# Editing a minibinder against ORF 95

The target is ORF 95: MTTLGEMIRKHREDLLQASDTFEDVLYAEAKESSKTPYGAIMTLKKAKGDLPDSYAGTKEDIISYALASKEIDNVINRIRSEALKRVWEDEDAAQ

The starting binder is: SAMTKEEARALALEKVREVKAKARAKGKSVSPIIAILAMRVVYILPGLGKSAEEMRRLLREAKKILKAKP

Computed backbone of the complex, before any changes:
Amino acid sequence: MTTLGEMIRKHREDLLQASDTFEDVLYAEAKESSKTPYGAIMTLKKAKGDLPDSYAGTKEDIISYALASKEIDNVINRIRSEALKRVWEDEDAAQ
Amino acid sequence: SAMTKEEARALALEKVREVKAKARAKGKSVSPIIAILAMRVVYILPGLGKSAEEMRRLLREAKKILKAKP
Repeated sequence: MTTLGEMIRKHREDLLQASDTFEDVLYAEAKESSKTPYGAIMTLKKAKGDLPDSYAGTKEDIISYALASKEIDNVINRIRSEALKRVWEDEDAAQ
Repeated sequence: SAMTKEEARALALEKVREVKAKARAKGKSVSPIIAILAMRVVYILPGLGKSAEEMRRLLREAKKILKAKP
């Protein structure tokens, strides 16, 4: 018998997995949009700015936009981190 | 309670068509990133498939919609 707590935990896991999948797809699309990490980040920042104002939406809209904004931030951070790692690796290789 | 994967996919692609039509009415285009975000509301519903392969297939269909003439 599945308890109420187990049902809530499973539901949360499903939502997080779906969000992680969207982040992976967003990451791939951002990198495809530009030849440079800076350009990919700017594409994502523009999309974040195009999200509707959370102040005027329904409760569901507010939650959805907050999650989308967080997903975009996560992808930006991922690209930024990879770019910093590459710069240091390239400098080491040049020596 | 749960819709099928095919029904969810169809609804997600219909959302992409809606966003494209609204943007086009304002003389604007829709990037693939905005299309992905537009589909998100439908595809996060409980019980839907969440594999990266399913998402990439869905995105390929969305890109076809974005490229198609109105």

All structures and outcomes here are computed predictions, and real binding may differ.

## R40I and S51Q

Would R40I with S51Q tighten or loosen the predicted grip? Loosen it. The binder loses a positive charge in helix 2 and gains a longer polar side chain in a loop. Neither this design nor the start can be placed reliably on the target, so contacts offer no explanation. The start remains the parent sequence.

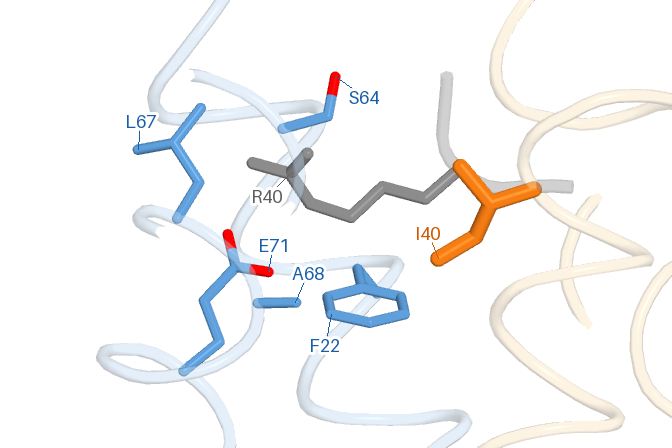
R40I, with the old side chain gray, the new one orange, and target Phe22, Ser64 and Glu71 among the blue residues. Only one of the repeated predictions is pictured each time, with dashes for its possible hydrogen bonds; the description keeps to bonds found in a majority of the models.

## R40Y and M55L

Up, down or flat: predicted binding after R40Y and M55L? Flat. An aromatic ring replaces arginine in helix 2, and leucine replaces methionine in helix 3. The binder's placement is still uncertain, so the tie says little about either position. Neither edit is kept.

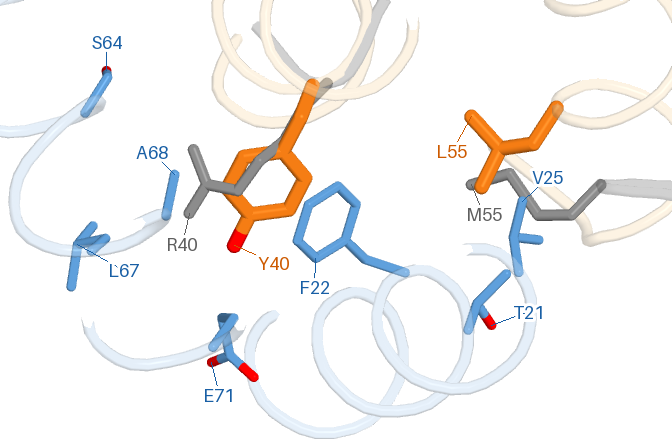
R40Y and M55L, with target Thr21, Phe22, Val25 and Glu71.

## I34N, I36L and A68E

Would I34N, I36L and A68E be a gain or a loss for binding? A large predicted gain. The binder now takes a well-defined position. In its helix 2, Leu36 nestles against the target's hydrophobic Phe22, Val25 and Leu26, while Asn34 grazes target Ala47 and Asp50. Binder Glu68, in a loop, makes no lasting contact.

Leucine's shape may suit that greasy patch, and asparagine may sit better than isoleucine beside an acid, but the effects cannot be separated. All three edits enter the parent sequence.

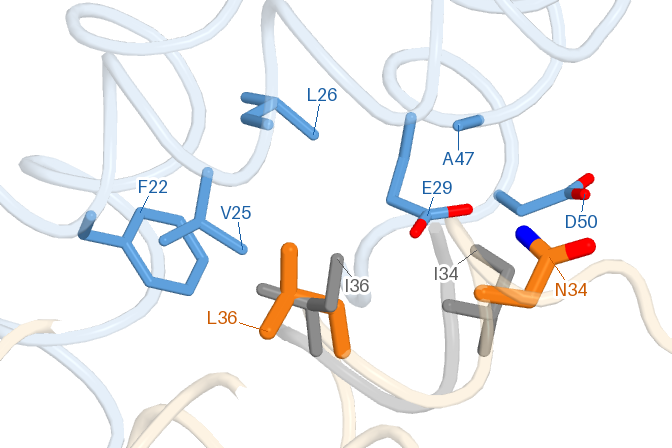
I36L and I34N, with target Phe22, Val25, Leu26, Ala47 and Asp50.

## N34S, R40G and Y43L

True or false: N34S, R40G and Y43L, all in helix 2, would favor binding. False; predicted binding is far worse. Binder Arg40 lies against target Phe22, Leu67 and Ala68, hydrogen-bonds to Ser64 and forms a salt bridge with Glu71. Glycine, lacking a side chain, gives up nearly all of this, which is the likeliest cause. Binder Ser34 only brushes the target, and new packing by binder Leu43 and Ile33 does not rescue the design.

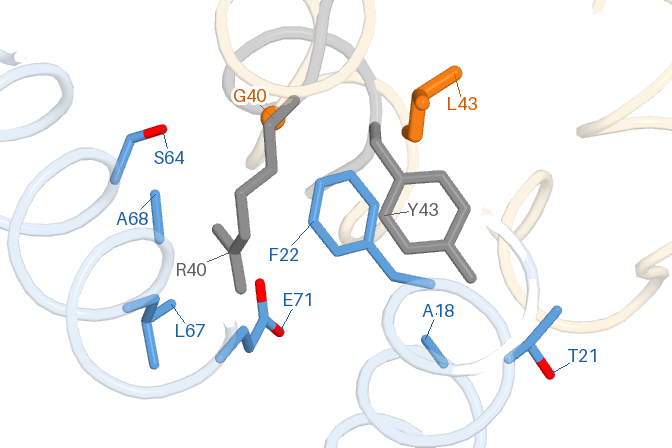
R40G and Y43L, with target Ala18, Phe22, Ser64 and Glu71.

## V41P and K50F

Would you regret ordering V41P with K50F? No, binding is predicted to improve. Proline in helix 2 drops valine's contact with target Ser64. In the binder's loop, Phe50 merely skims target Thr21, whereas lysine rests on target Ala18.

The benefit may be indirect, perhaps a shift in how the helix sits. Binder Pro32 now meets target Glu29, binder Ile33 reaches target Leu44, and binder Asn34 hydrogen-bonds to target Asp50, although binder Arg40 leaves target Leu67. Both edits are carried forward.

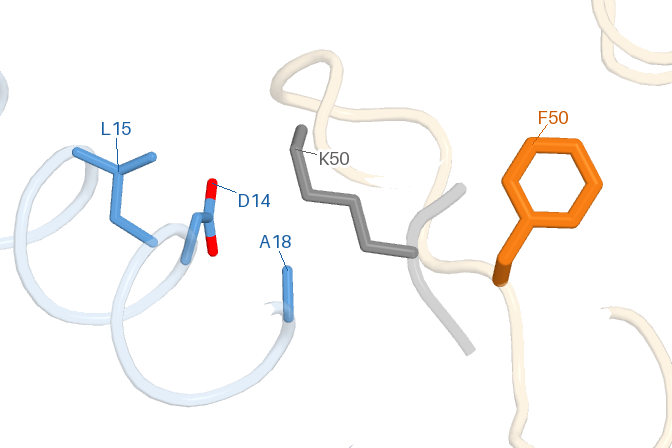
K50F, with target Asp14, Leu15 and Ala18.

## M55V and R56M

Tighter or looser binding after M55V and R56M? Looser, by prediction. In binder helix 3, Met55 spans target Thr21, Phe22 and Val25, while the shorter valine reaches only Val25. Binder position 56 touches target Val25 either way, so lost reach at 55 is the more plausible cause. The parent sequence stands.

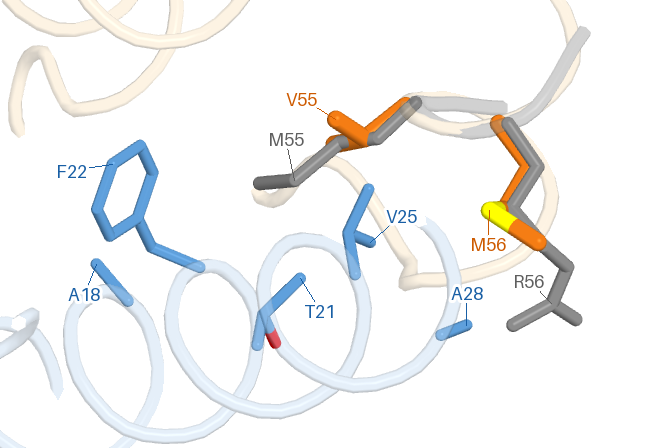
M55V and R56M, with target Thr21, Phe22 and Val25.

## P46H and K63N

Would P46H with K63N tighten or loosen the modelled grip? Loosen it. In binder helix 3, Lys63 forms salt bridges with target Glu29 and Glu32, which short, neutral asparagine cannot replace. In helix 2, histidine loses only proline's faint contact with target His11. The recently gained contacts of binder Pro32, Ile33 and Asn34 also vanish, so the cost may go beyond charge.

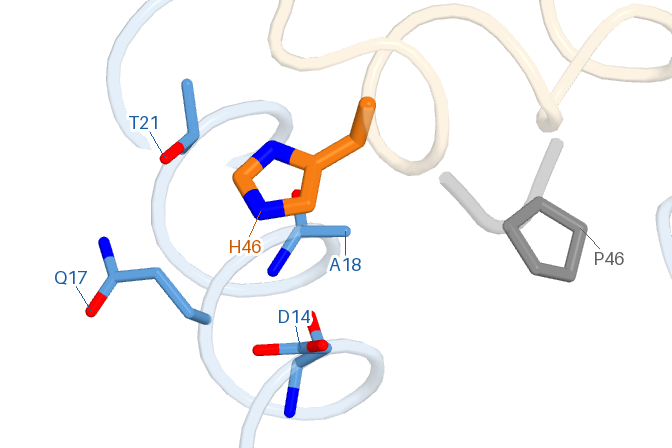
P46H, with the old binder overlaid on the new pose beside target Asp14, Gln17, Ala18 and Thr21.

## R40M and R56M

Does expected binding go up, down or stay flat with R40M and R56M? Down. Binder Met40 lies against target Phe22, Leu67 and Ala68 but has no charge to pair with Glu71. The hydrogen bond to target Asp50 also goes, while binder Met56 keeps the contact with target Val25. Extra hydrophobic packing, some from binder Ile44, apparently cannot replace the polar links.

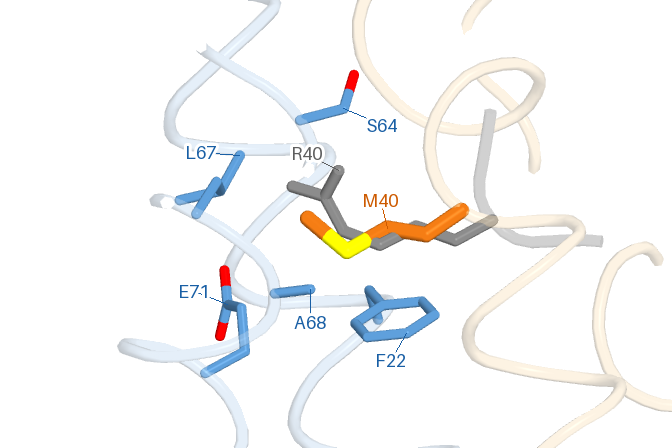
R40M, with target Phe22, Leu67, Ala68 and Glu71.

## Y43L and P46S

Are Y43L and P46S, in helix 2, a gain or a loss? A predicted gain. Binder Leu43 rests on target Phe22, as tyrosine does in the parent sequence, and serine gives up proline's light touch on target His11. Binder Ile44 now also reaches target Phe22, so the smaller leucine may let the helix settle around that ring, though serine could contribute too. Both edits join the parent sequence.

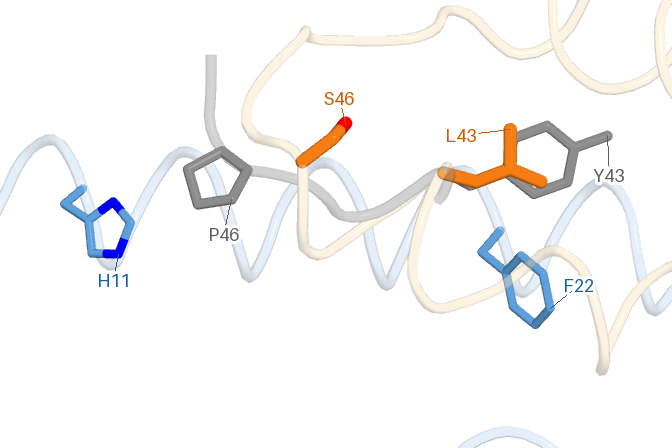
Y43L and P46S, with target His11 and Phe22.

## L36I and L43I

True or false: relative to the parent sequence, L36I and L43I would favor binding. False; they are expected to disfavor it strongly. Both isoleucines keep their target partners, and binder Ile36 adds target Glu29. Nearby, however, binder Ile33, Asn34 and Leu37 lose their links to target Leu26, Asp50 and Phe22, respectively. Isoleucine branches closer to the backbone than leucine, which may disturb the seating of helix 2.

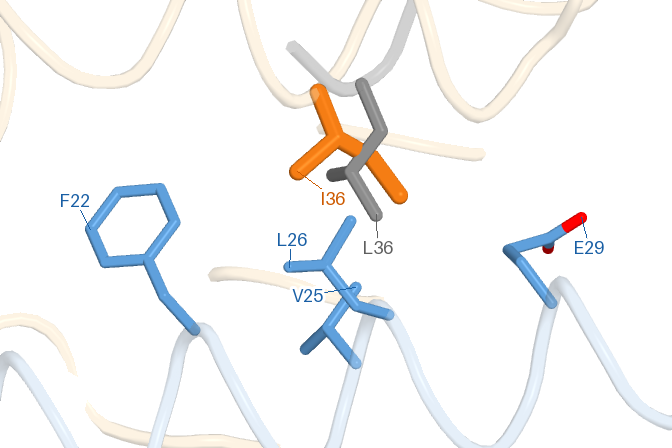
L36I, with target Phe22, Val25, Leu26 and Glu29.

## K15R and L36I

Is K15R with L36I an order you would regret? Probably; predicted binding gets worse. Position 15, in binder helix 1, has no stable target contact with either side chain. Binder Ile36 holds target Phe22 and Val25 but loses Leu26, again suggesting that this patch prefers leucine's shape.

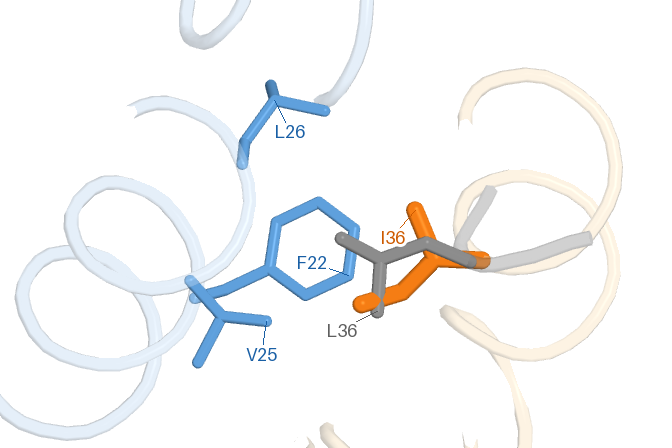
L36I, with target Phe22, Val25 and Leu26.

## L36V and K63R

Tighter or looser after L36V and K63R? Looser, in the prediction. The smaller binder Val36 retains target Phe22 but loses Val25 and Leu26. Binder Arg63 pairs with target Glu29 but not Glu32, and binder Pro32, Leu43 and Ile44 also shed contacts. Either edit could be responsible, although both conserve the side chain's general chemistry.

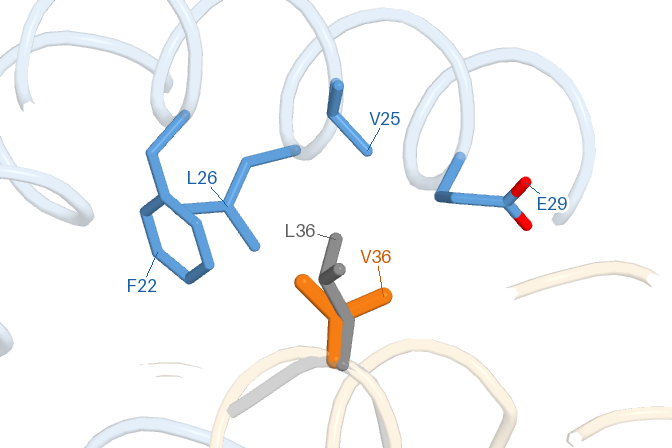
L36V, with target Phe22, Val25, Leu26 and Glu29.

## I33V and L59F

Would I33V with L59F tighten or loosen the computed grip? Loosen it greatly. Ile33, in binder helix 2, touches target Leu26, Glu29, Ala30, Thr43, Leu44 and Ala47. Valine, just one carbon smaller, keeps only Thr43 and Ala47. In binder helix 3, Phe59 leans on target Glu29 as leucine does. The contacts point to an underfilled site at 33, though the added bulk at 59 may also matter.

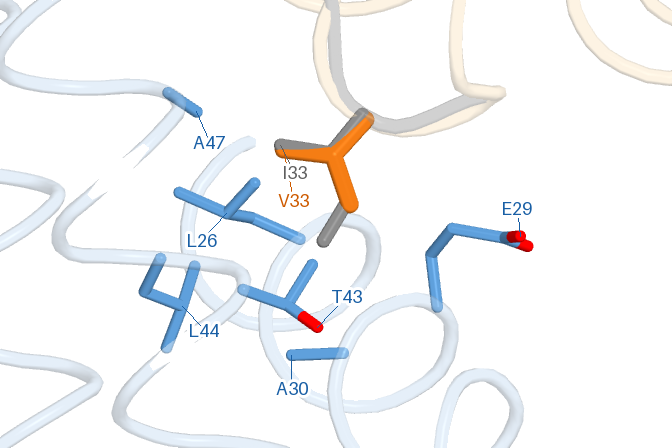
I33V, with target Leu26, Glu29, Ala30, Thr43, Leu44 and Ala47.

## L36I, R40F and L59F

Up, down or flat: modelled binding after L36I, R40F and L59F? Far down. Binder Phe40 preserves arginine's packing but can form neither its hydrogen bond nor its salt bridge. Binder Ile36 trades target Val25 and Leu26 for Glu29, which binder Phe59 still touches. Binder Lys63 also loses target Glu32. Several losses probably add up.

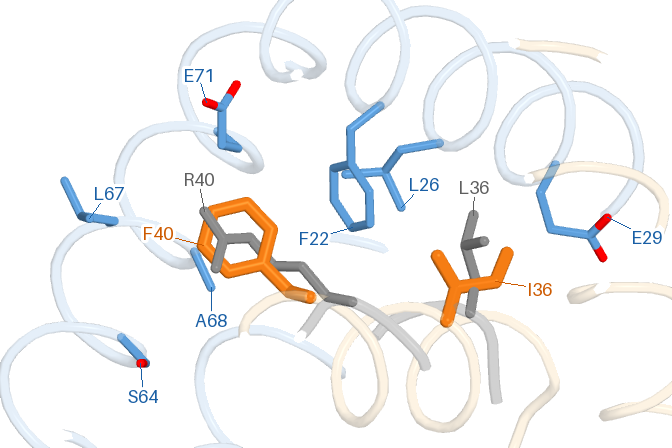
R40F and L36I, with target Phe22, Leu26, Glu29, Ser64 and Glu71.

## K15T and I44T

Would K15T and I44T be a gain or a loss for predicted binding? Neither one. Binder position 15 stays out of the interface. In binder helix 2, Thr44 keeps target Ala18 and Phe22 while losing Ser19, so a smaller branched side chain seems adequate. The parent sequence is unchanged.

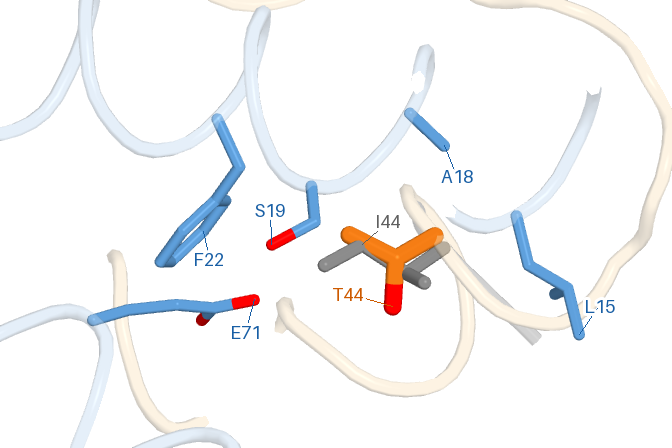
I44T, with target Ala18, Ser19 and Phe22.

## R40Y and I44K

True or false: R40Y with I44K would favor binding. False; computed binding falls steeply. Binder Tyr40 hydrogen-bonds to target Glu71 but loses the salt bridge and the bond to target Ser64. Binder Lys44 takes over that salt bridge and bonds to target Ser19, yet leaves Phe22. Polar links to target Asp50 and Glu32 disappear too. Supplying the charge from another position appears to be a poor substitute here.

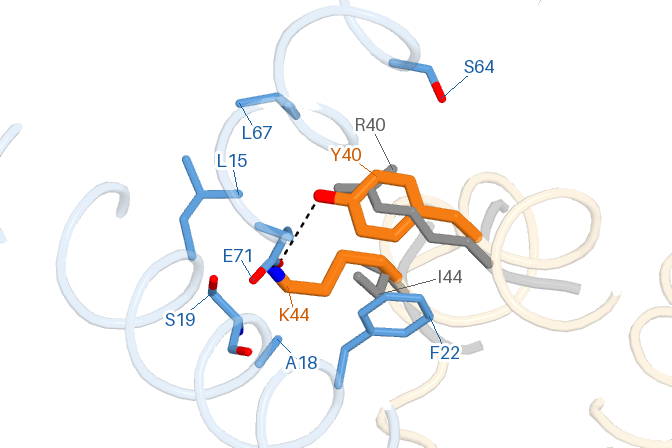
R40Y and I44K, with target Ser19, Phe22, Ser64 and Glu71.

## N34Y, L45F and A52M

Would you regret ordering N34Y, L45F and A52M? Not really; expected binding is about the same. Binder Tyr34 keeps the hydrogen bond to target Asp50 and lies against it and Ala47. Phe45, in binder helix 2, meets target Leu15 and Ser64, and Met52, in binder helix 3, reaches target Asp24. The contacts do not explain why this added packing brings no benefit. The edits are not kept.

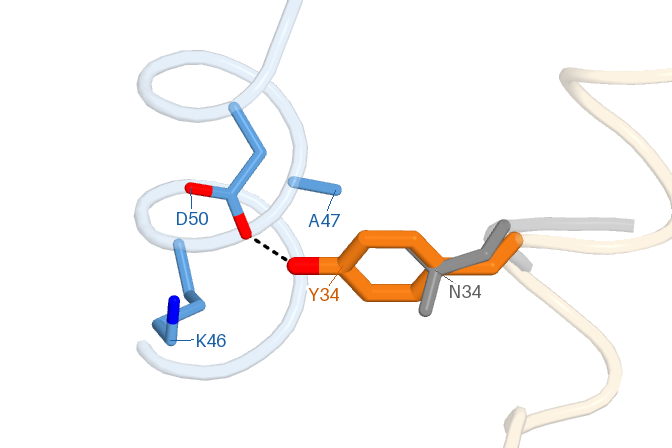
N34Y, with target Lys46, Ala47 and Asp50.

## R40K and L45A

Tighter or looser predicted binding after R40K and L45A? Much looser. Binder Lys40 keeps target Phe22 and the Glu71 salt bridge but loses Ser64, Leu67 and Ala68. Binder Ala45 gives up a marginal contact with target Leu15, binder Ile44 slips off target Ala18 and Ser19, and binder Asn34 moves from target Asp50 to Ala47. Charge alone seems insufficient at 40, where arginine's broad, flat tip offers more packing and hydrogen bonding.

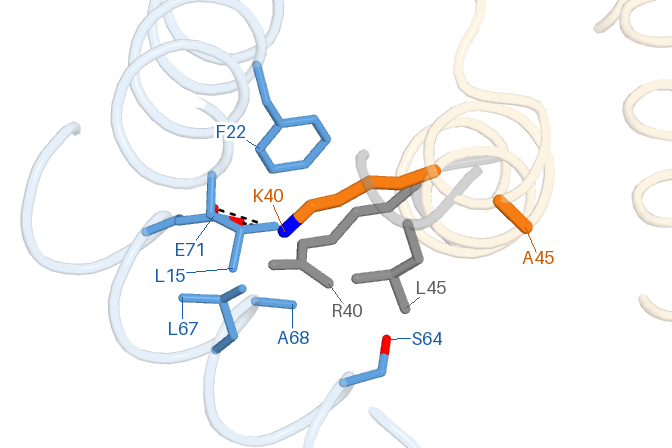
R40K and L45A, with target Leu15, Phe22, Ser64 and Glu71.

## I44W and K63N

Would I44W with K63N tighten or loosen the expected grip? Loosen it sharply. The bulky binder Trp44 lies on target Leu15 and Leu67 instead of Ala18, Ser19 and Phe22, while binder Asn63 again forfeits the salt bridges. Binder Pro32, Ile33 and Leu43 lose contacts as well. Crowding and lost charge may both contribute.

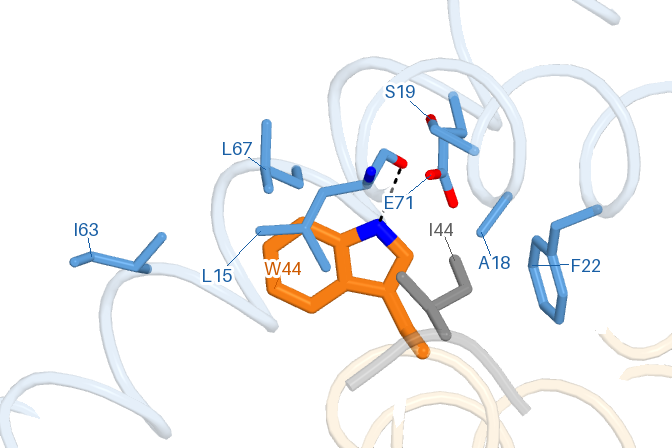
I44W, with target Leu15, Ala18, Ser19, Phe22 and Leu67.

## The best design and what ORF 95 wants

The best design carries I34N, I36L, V41P, Y43L, P46S, K50F and A68E. It has a confidently modelled interface and is predicted to bind far better than the start.

Its sequence is: SAMTKEEARALALEKVREVKAKARAKGKSVSPINALLAMRPVLILSGLGFSAEEMRRLLREAKKILKEKP

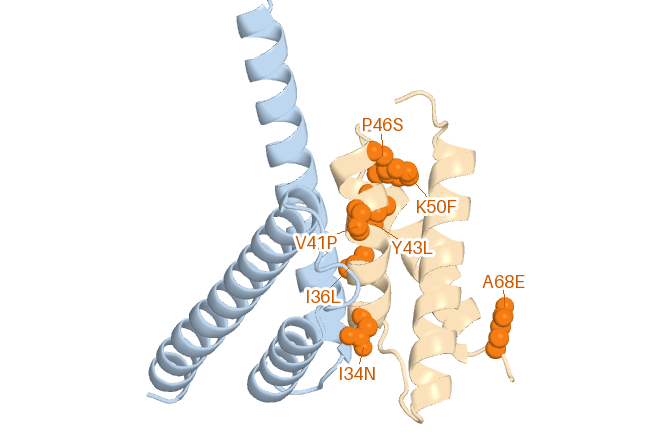
The whole final complex, with the target pale blue, the binder pale orange and the side chains that differ from the start as orange spheres.

The predictions favor a closely fitted hydrophobic face on binder helix 2. Its Leu36, Leu37, Leu43 and Ile44 gather around target Phe22, joined by Met55 from helix 3, while binder Ile33 fills the site between target Leu26 and Ala47. Binder Arg56 and Leu59 extend the packing to target Val25 and Glu29.

They also favor polar partners for the target's acids: arginine at binder position 40 for Glu71, lysine at 63 for Glu29 and Glu32, and a hydrogen-bond donor such as asparagine or tyrosine at 34 for Asp50.

Because the edits come in groups, advice on any one position is an inference. With that caution, the predictions argue against replacing binder Arg40, shortening Ile33 or Met55, putting isoleucine or valine at 36, or removing the charge at 63. Binder position 44 appears to tolerate threonine, whereas the designs with lysine or tryptophan there fare much worse.